# Comparing minibinder variants against bacterial TnpV

The surface of bacterial TnpV covered by this binder had two parts: an extended stretch of strands and loops near the N-terminus, and a helical patch that mixed basic and hydrophobic side chains. The binder was an 83-residue protein with three helices.

Target sequence: MMELAYTMQGDYLIPDLVLPEEEMHIGKYGMLRKAYLKNHRKGTYASLMMSGKLNGHLKEIDRISKERIEMITAKLLEYNPAPGKTIDPMGWAGHMNNLRHSAEESVLTELVYN

Starting binder: SDEELLKQINAYIANIKDFKDKHSKSKDVVKSADKLVSIINQILRALELNLDDQEKKLKDAYKKEQQKFLLALKKAIAEEQAQ

Here is the predicted structure of the unmutated complex.
């Protein structure tokens, strides 16, 4: 992908206004990664910015984080079955939220805050 | 490591200065090299001081000046090879 004149996906038809790319498509875990790099890995942040790879890195971290959270949640559910959804819907929802939060904490430690 | 990446940025600054010295007859190369080095140093200081608004503006300035420097350098090399 050429970096000159055409930085947004495909043809830039000379729009009247251009929205910042970062605000539109990075996602939750990408934004957490950005804050982490800026605060704790400034050399890495500067290198990615100067090479033009920062947004790509942040989007990839967000994608992988979401996939990994879904995978880990499913495995945690295998070993920690939920109460019946029909019999105890609030217990089911609470259990699923707890598993997701546990998966999220693992992903944050290994992928986002590394 | 983060420290190694900072060393690589300092080496990048040194390379820009080396290209400036080697192509000093091109006023465009000299001007863009000096401005690019200044912008890079300002970015590093803005990151050190957590100045987010300044960093964003400097990122845009860096992208524009890097393109100017690369174009000026390509033109200078082509002119030197045509002799």
């Amino acid at each position: 992908m050429m970096e000159l004149a055409y930085t947004m996906q495909g043809d830039y038809l000379i729009p009247d206004l251009v929205l910042p790319e970062e605000e539109m498509h990075i996602g939750k875990y990408g934004m957490l990664r950005k804050a982490y790099l800026k605060n704790h890995r400034k050399g890495t942040y500067a290198s990615l910015m100067m090479s033009g790879k920062l947004n790509g890195h942040l989007k990839e971290i967000d994608r992988i984080s979401k996939e990994r959270i879904e995978m880990i949640t499913a495995k945690l559910l295998e070993y920690n079955p939920a109460p019946g959804k029909t019999i105890d819907p609030m217990g089911w929802a609470g259990h699923m939220n707890n598993l997701r939060h546990s998966a999220e904490e693992s992903v944050l430690t290994e992928l986002v805050y590394n | 490591s983060d420290e190694e990446l900072l060393k690589q940025i300092n080496a990048y600054i040194a390379n820009i200065k080396d290209f400036k010295d080697k192509h000093s007859k091109s006023k465009d190369v000299v001007k863009s090299a000096d401005k690019l080095v200044s912008i890079i140093n300002q970015i590093l200081r803005a990151l050190e001081l957590n100045l987010d608004d300044q960093e964003k503006k400097l990122k845009d300035a860096y992208k524009k000046e890097q393109q100017k420097f690369l174009l000026a350098l390509k033109k200078a090399i082509a002119e030197e090879q045509a002799q």

All structures and effects on binding were computed, not measured. Each round altered the current lead, meaning the best design so far, and was judged against it.

## Round 1: L6D

L6D, in the binder's first helix, was expected to reduce affinity. Leu6 had rested against target Gly43, whereas the aspartate variant could not be placed reliably on TnpV. A short, charged side chain may be hard to keep hydrated so close to the target backbone. The starting design remained the current lead.

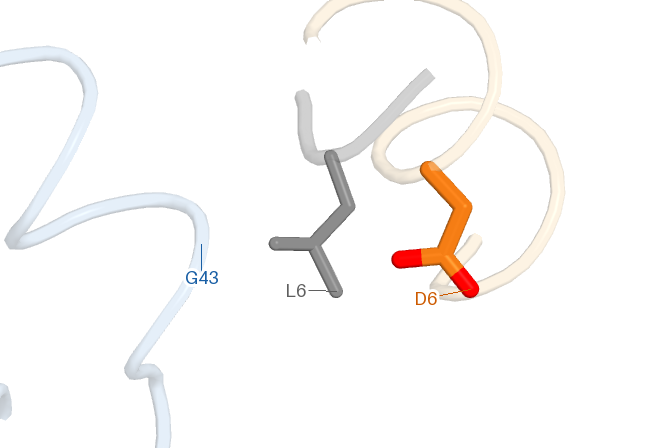
L6D overlaid on the earlier pose beside target Gly43, with the old side chain gray, the new one orange and the target's residues blue. In every panel, a dashed line is a polar contact in that particular model; the description keeps to bonds found in a majority of the models.

## Round 2: L70V

Shortening a third-helix side chain with L70V was expected to enhance affinity greatly. Leu70 had made no consistent contact, but valine settled against target Leu17. Binder Gln8 also gained a hydrogen bond to the backbone of target Met2, while binder Leu5 and Ile9 met target Met1 and Met2, respectively. The smaller hydrophobic group probably let the extended stretch seat better. This variant became the current lead.

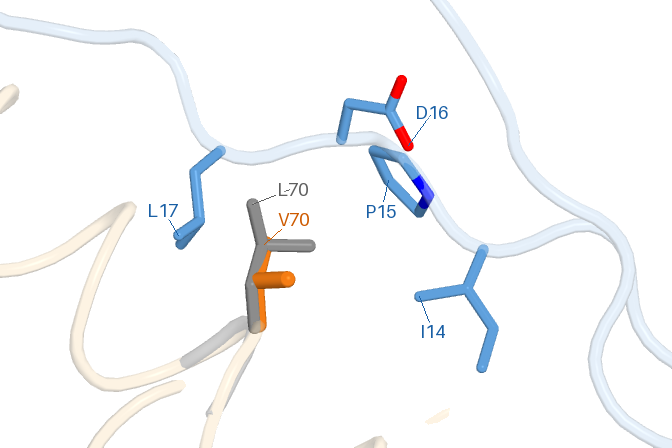
L70V near target Ile14, Pro15, Asp16 and Leu17, with the old binder laid onto the new pose.

## Round 3: Q8I

With Q8I in the first helix, predicted affinity fell sharply. Gln8 had touched target Met2 and hydrogen-bonded to its backbone, and the variant gave no dependable complex. Isoleucine has no polar side-chain atoms, so it may have left the target's N-terminus without a tether. Gln8 stayed.

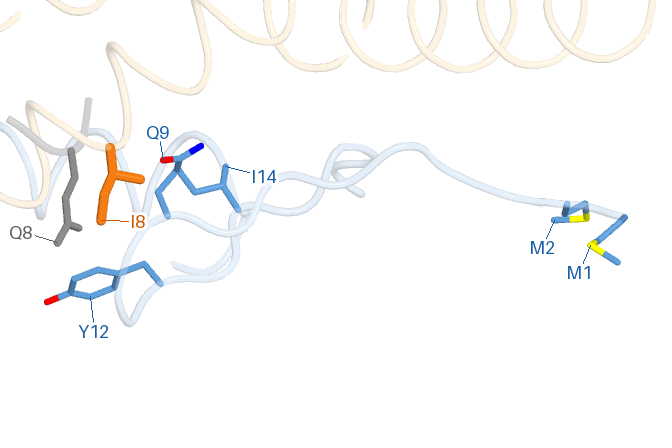
Q8I with target Met1, Met2, Gln9, Tyr12 and Ile14.

## Round 4: L47S

The second-helix change L47S was expected to reduce affinity severely. Leu47 had nestled against target Tyr45 and Ala46, with its backbone hydrogen-bonded to target Lys42. With serine, the binding arrangement became uncertain. Serine has the same backbone groups, which pointed to loss of the hydrophobic fit as the likely cause. Leucine was retained.

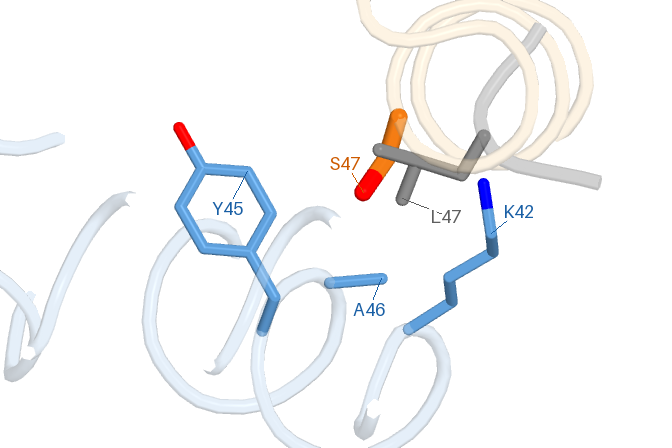
L47S beside target Lys42, Tyr45 and Ala46.

## Round 5: L6K

L6K left predicted affinity about the same. Lysine lay against target Gly43 as leucine had, although binder Gln8 lost its bond to the backbone of target Met2. Unlike aspartate, lysine has a long hydrocarbon stem, which could plausibly cover the glycine while holding its charge out in water. The current lead kept Leu6.

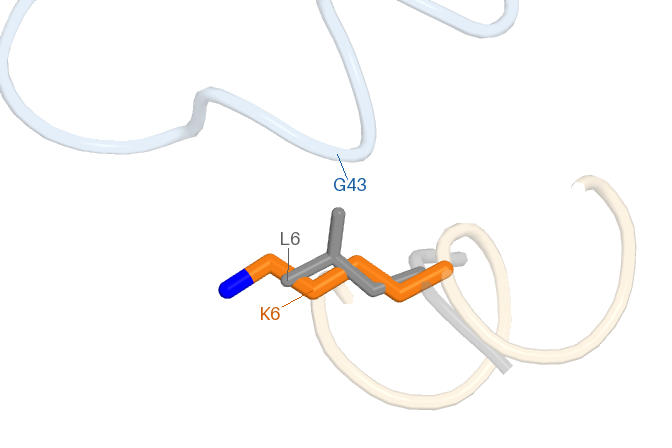
L6K next to target Gly43.

## Round 6: Q8V and Q67W

Together, Q8V in the first helix and Q67W in the third were expected to reduce affinity substantially. Val8 touched target Leu4 but gave up glutamine's backbone bond to target Met2. Trp67 kept the contact with target Leu17 and also reached Leu19.

Elsewhere, binder Ile9 and Tyr12 parted from target Met2, and binder Gln66 lost its bond to the backbone of target Asp16. The new hydrophobic contacts apparently did not repay these losses. Although this agreed with Q8I, neither change was isolated, and both were dropped.

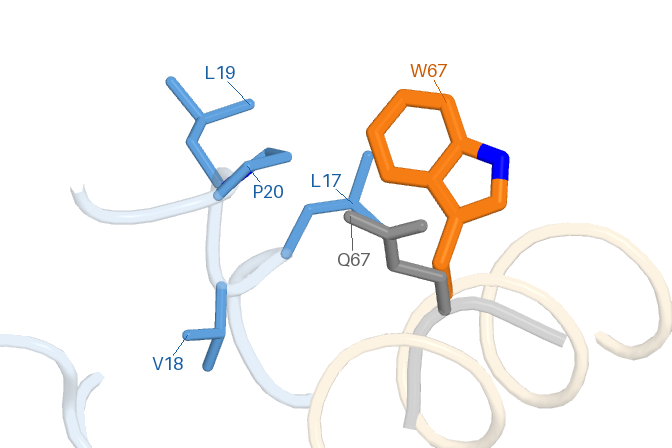
Q67W alongside target Leu17, Val18, Leu19 and Pro20.

## Round 7: K63T

A large rise in predicted affinity followed K63T in the third helix. Lys63 had formed a salt bridge with target Glu21, whereas threonine sat against target Pro20. Binder Lys59 took over the bridge, and binder Gln67 gained a hydrogen bond to the backbone of target Val18. A compact residue seemed to let this loop fit more closely without sacrificing the charge pair. K63T joined L70V in the current lead.

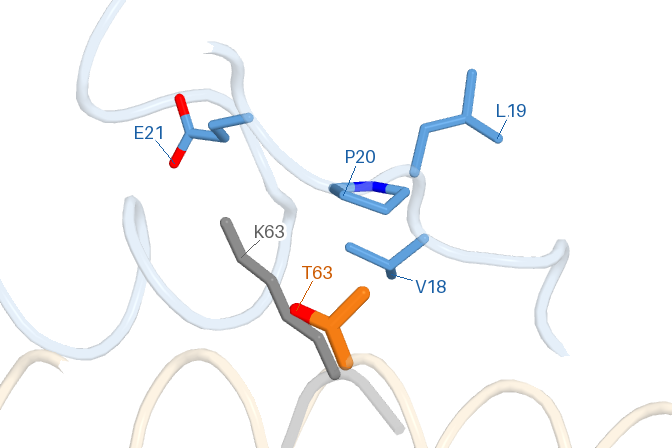
K63T with target Val18, Leu19, Pro20 and Glu21.

## Round 8: L47W and Q81N

Pairing L47W with Q81N, near the binder's C-terminus, was expected to reduce affinity greatly. No trustworthy bound structure emerged. Gln81 had only grazed target Gln9 and Gly10, while Leu47 had been seated on target Tyr45 and Ala46. Tryptophan's bulk was therefore the likelier problem, though unproven. Taken with L47S, this suggested a site suited to a medium-sized hydrophobic group. Neither change was kept.

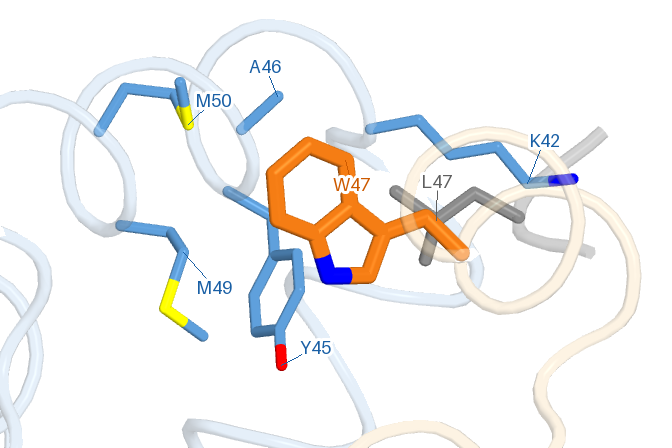
L47W among target Lys42, Tyr45, Ala46, Met49 and Met50.

## Round 9: L5D and H23F

L5D in the first helix and H23F in the following loop were jointly expected to enhance affinity. Leu5 had contacted target Met1, Gly43, Thr44 and Ser47. Aspartate stayed against Thr44 and Ser47 and added a hydrogen bond to Thr44. Phe23, like histidine before it, leaned on target Tyr12.

Binder Gln8 gained contact with target Glu3 and a bond to the Leu4 backbone. Binder Asp2 gained a bond to the backbone of target Lys42 while losing some contact with Gly43 and Thr44. Aspartate may suit its hydroxyl-bearing neighbours, and phenylalanine may cover tyrosine better, but their contributions could not be separated. Both entered the current lead.

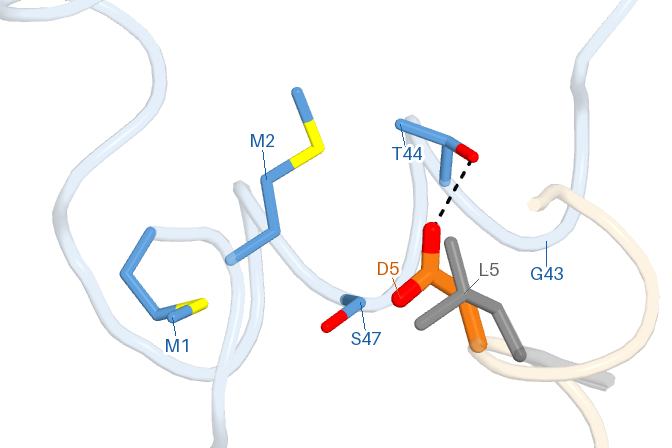
L5D with target Met1, Met2, Gly43, Thr44 and Ser47.

## Round 10: N15V and E55F

Predicted affinity declined with N15V in the first helix and E55F in the third. Asn15 had rested on target Tyr6, which valine scarcely reached. Phe55 preserved contact with target Tyr45 and Met49 but lacked glutamate's salt bridge to Lys38 and hydrogen bond to Tyr45. Binder Gln8 also shifted from target Glu3 and Leu4 toward Met2. The lost polar bonds may have outweighed added packing by binder Ile43 and Leu47, though N15V could share the blame. The pair was set aside.

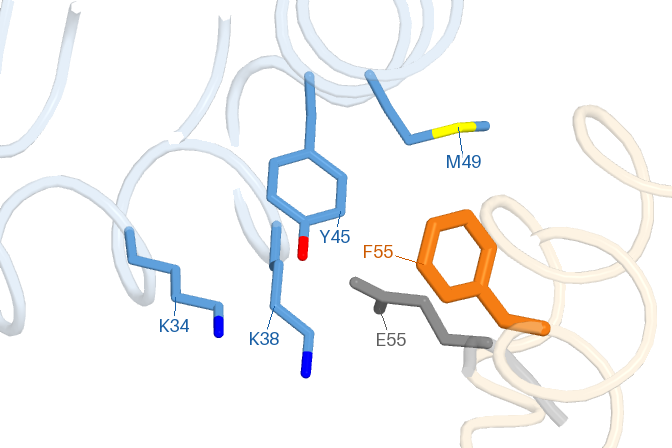
E55F near target Lys34, Lys38, Tyr45 and Met49.

## Round 11: K56E

Reversing a third-helix charge with K56E was expected to make little difference to affinity. Lys56 had merely brushed target Glu23, and glutamate found no lasting partner, consistent with a peripheral position. Binder Gln8 lost its packing against target Leu4 without evident cost. The current lead was unchanged.

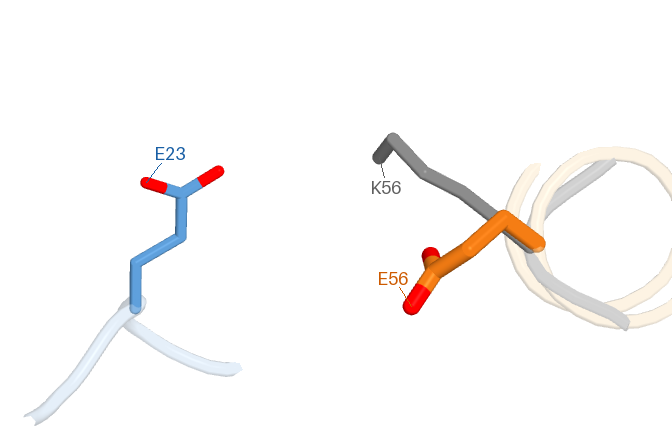
K56E and target Glu23.

## Round 12: L73K

L73K, farther along the third helix, brought a steep drop in predicted affinity. Leu73 had lain against target Ile14, and the lysine variant had no well-defined position on TnpV. Putting a charge against this hydrophobic strand residue was probably costly, so leucine stayed.

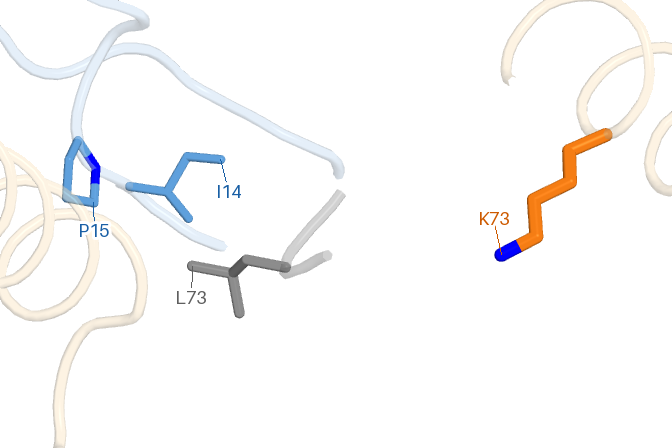
L73K overlaid on the earlier pose beside target Ile14 and Pro15.

## Round 13: K56A and Q66M

The third-helix pair K56A and Q66M was expected to reduce affinity markedly. Ala56 lost only a glancing contact with target Glu23. Gln66 had hydrogen-bonded to the backbone of target Asp16 and Val18, whereas methionine simply touched target Pro15. Binder Gln8, Ile9 and Asn15 also lost interactions with target Leu4, Met50 and Tyr6, respectively. Since position 56 had tolerated glutamate, removing the Gln66 amide was the more plausible cause. Neither change went forward.

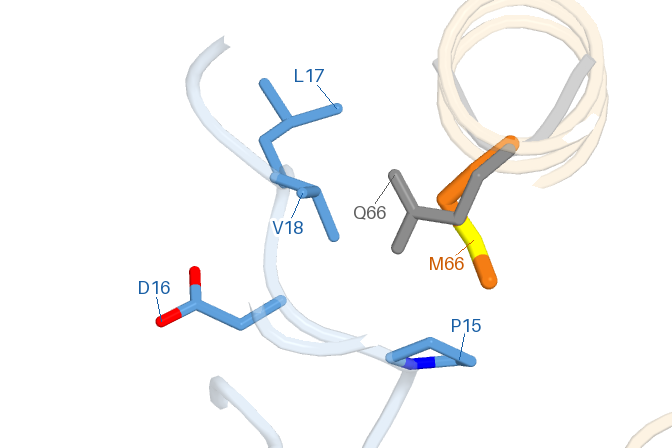
Q66M beside target Pro15, Asp16, Leu17 and Val18.

## Round 14: E55D and Q66R

Lower affinity was predicted for E55D combined with Q66R. The shorter Asp55 kept the polar bonds to target Lys38 and Tyr45 but no longer packed against Tyr45 or Met49. Arg66 bonded to the backbone of target Asp16 and Leu17 instead of Asp16 and Val18, and its packing moved to Leu19.

Binder Asp5 gained backbone bonds to target Met1 and Met2, while binder Gln8 let go of target Glu3 and Leu4. Side-chain reach seemed to matter as well as polarity, though either change could have been responsible. Both were discarded.

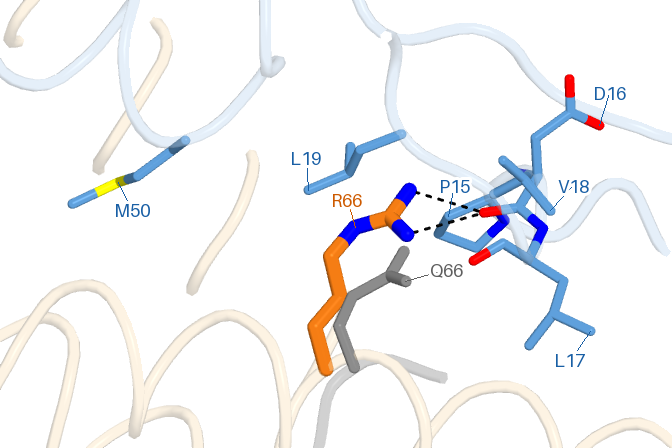
Q66R with target Pro15 through Leu19 and Met50.

## Round 15: L71F and E80D

Affinity was expected to hold roughly steady with L71F and E80D, both in the third helix. Phenylalanine maintained leucine's contact with target Leu17. Glu80 had touched and hydrogen-bonded to target Tyr12, which aspartate only skimmed. That bond may have been worth little, or the changes may have offset each other. The current lead stood.

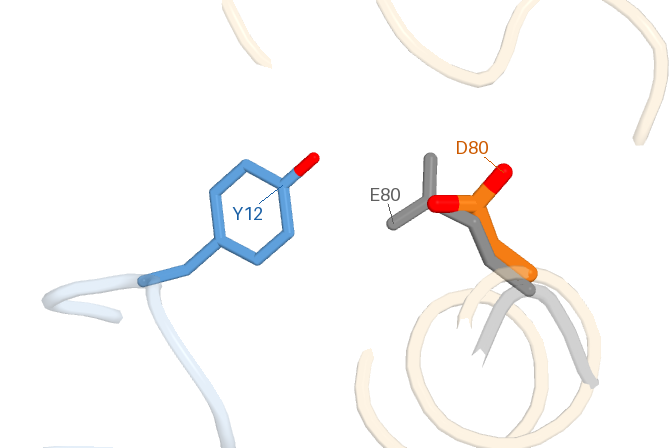
E80D next to target Tyr12.

## Round 16: N50L and L73I

N50L, in the loop after the second helix, together with L73I was expected to reduce affinity sharply. Asn50 had hydrogen-bonded to target Lys42, and Leu73 had contacted target Ile14. The variant's placement was too uncertain to assign new contacts. Leucine lacks asparagine's amide, and isoleucine branches closer to the backbone than leucine, so either change might have disturbed the fit. Neither was adopted.

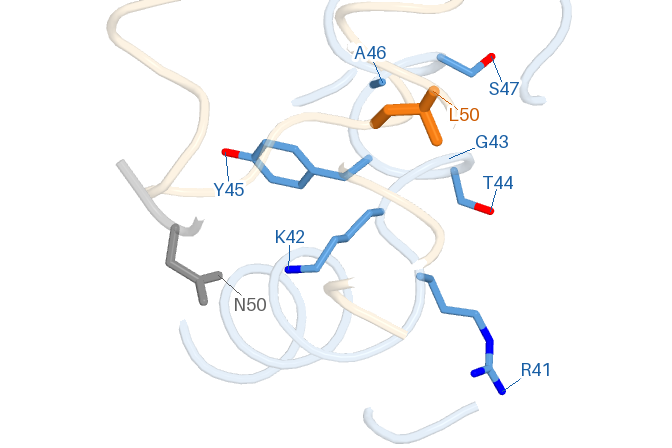
N50L overlaid on the earlier pose near target Arg41 through Ser47.

## The design with L5D, H23F, K63T and L70V

The variant from round 9 ranked best overall. It had a confidently modelled interface and was expected to bind far more strongly than the starting design.

Final binder: SDEEDLKQINAYIANIKDFKDKFSKSKDVVKSADKLVSIINQILRALELNLDDQEKKLKDAYTKEQQKFVLALKKAIAEEQAQ

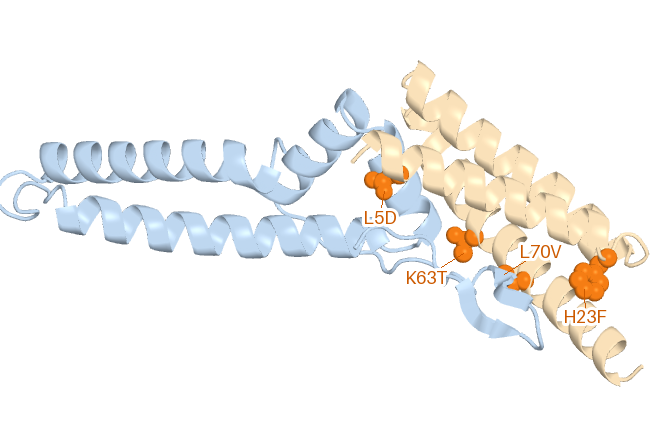
The whole complex, with TnpV pale blue, the binder pale orange and side chains that differ from the start as orange spheres.

## What the predictions favored against TnpV

Along the target's extended stretch, the predictions favored amides that could hydrogen-bond to its backbone, namely binder Gln8, Gln66 and Gln67. The clearest gains came from compact side chains, with binder Thr63 against target Pro20 and binder Val70 against target Pro15 and Leu17. Binder Leu73 covered target Ile14, and binder Lys59 paired with target Glu21. The binder's aromatic Tyr12, Phe19 and Phe69 added packing but were never varied.

At the helical patch, the favored arrangement put binder Leu47 on target Tyr45 and Ala46, flanked by polar links from binder Glu55 to target Lys38 and Tyr45 and from binder Asn50 to target Lys42. Binder Asp5 at this patch and Phe23 at the strands were favored as a pair. The evidence for binder positions 50, 55, 66 and 67 likewise came only from combined changes.

Lysine at binder position 6 and glutamate at 56 were tolerated. The predictions argued against aspartate at 6, lysine at 73, a small polar or very bulky residue at 47, and hydrophobic replacements for the glutamines that held the target's backbone.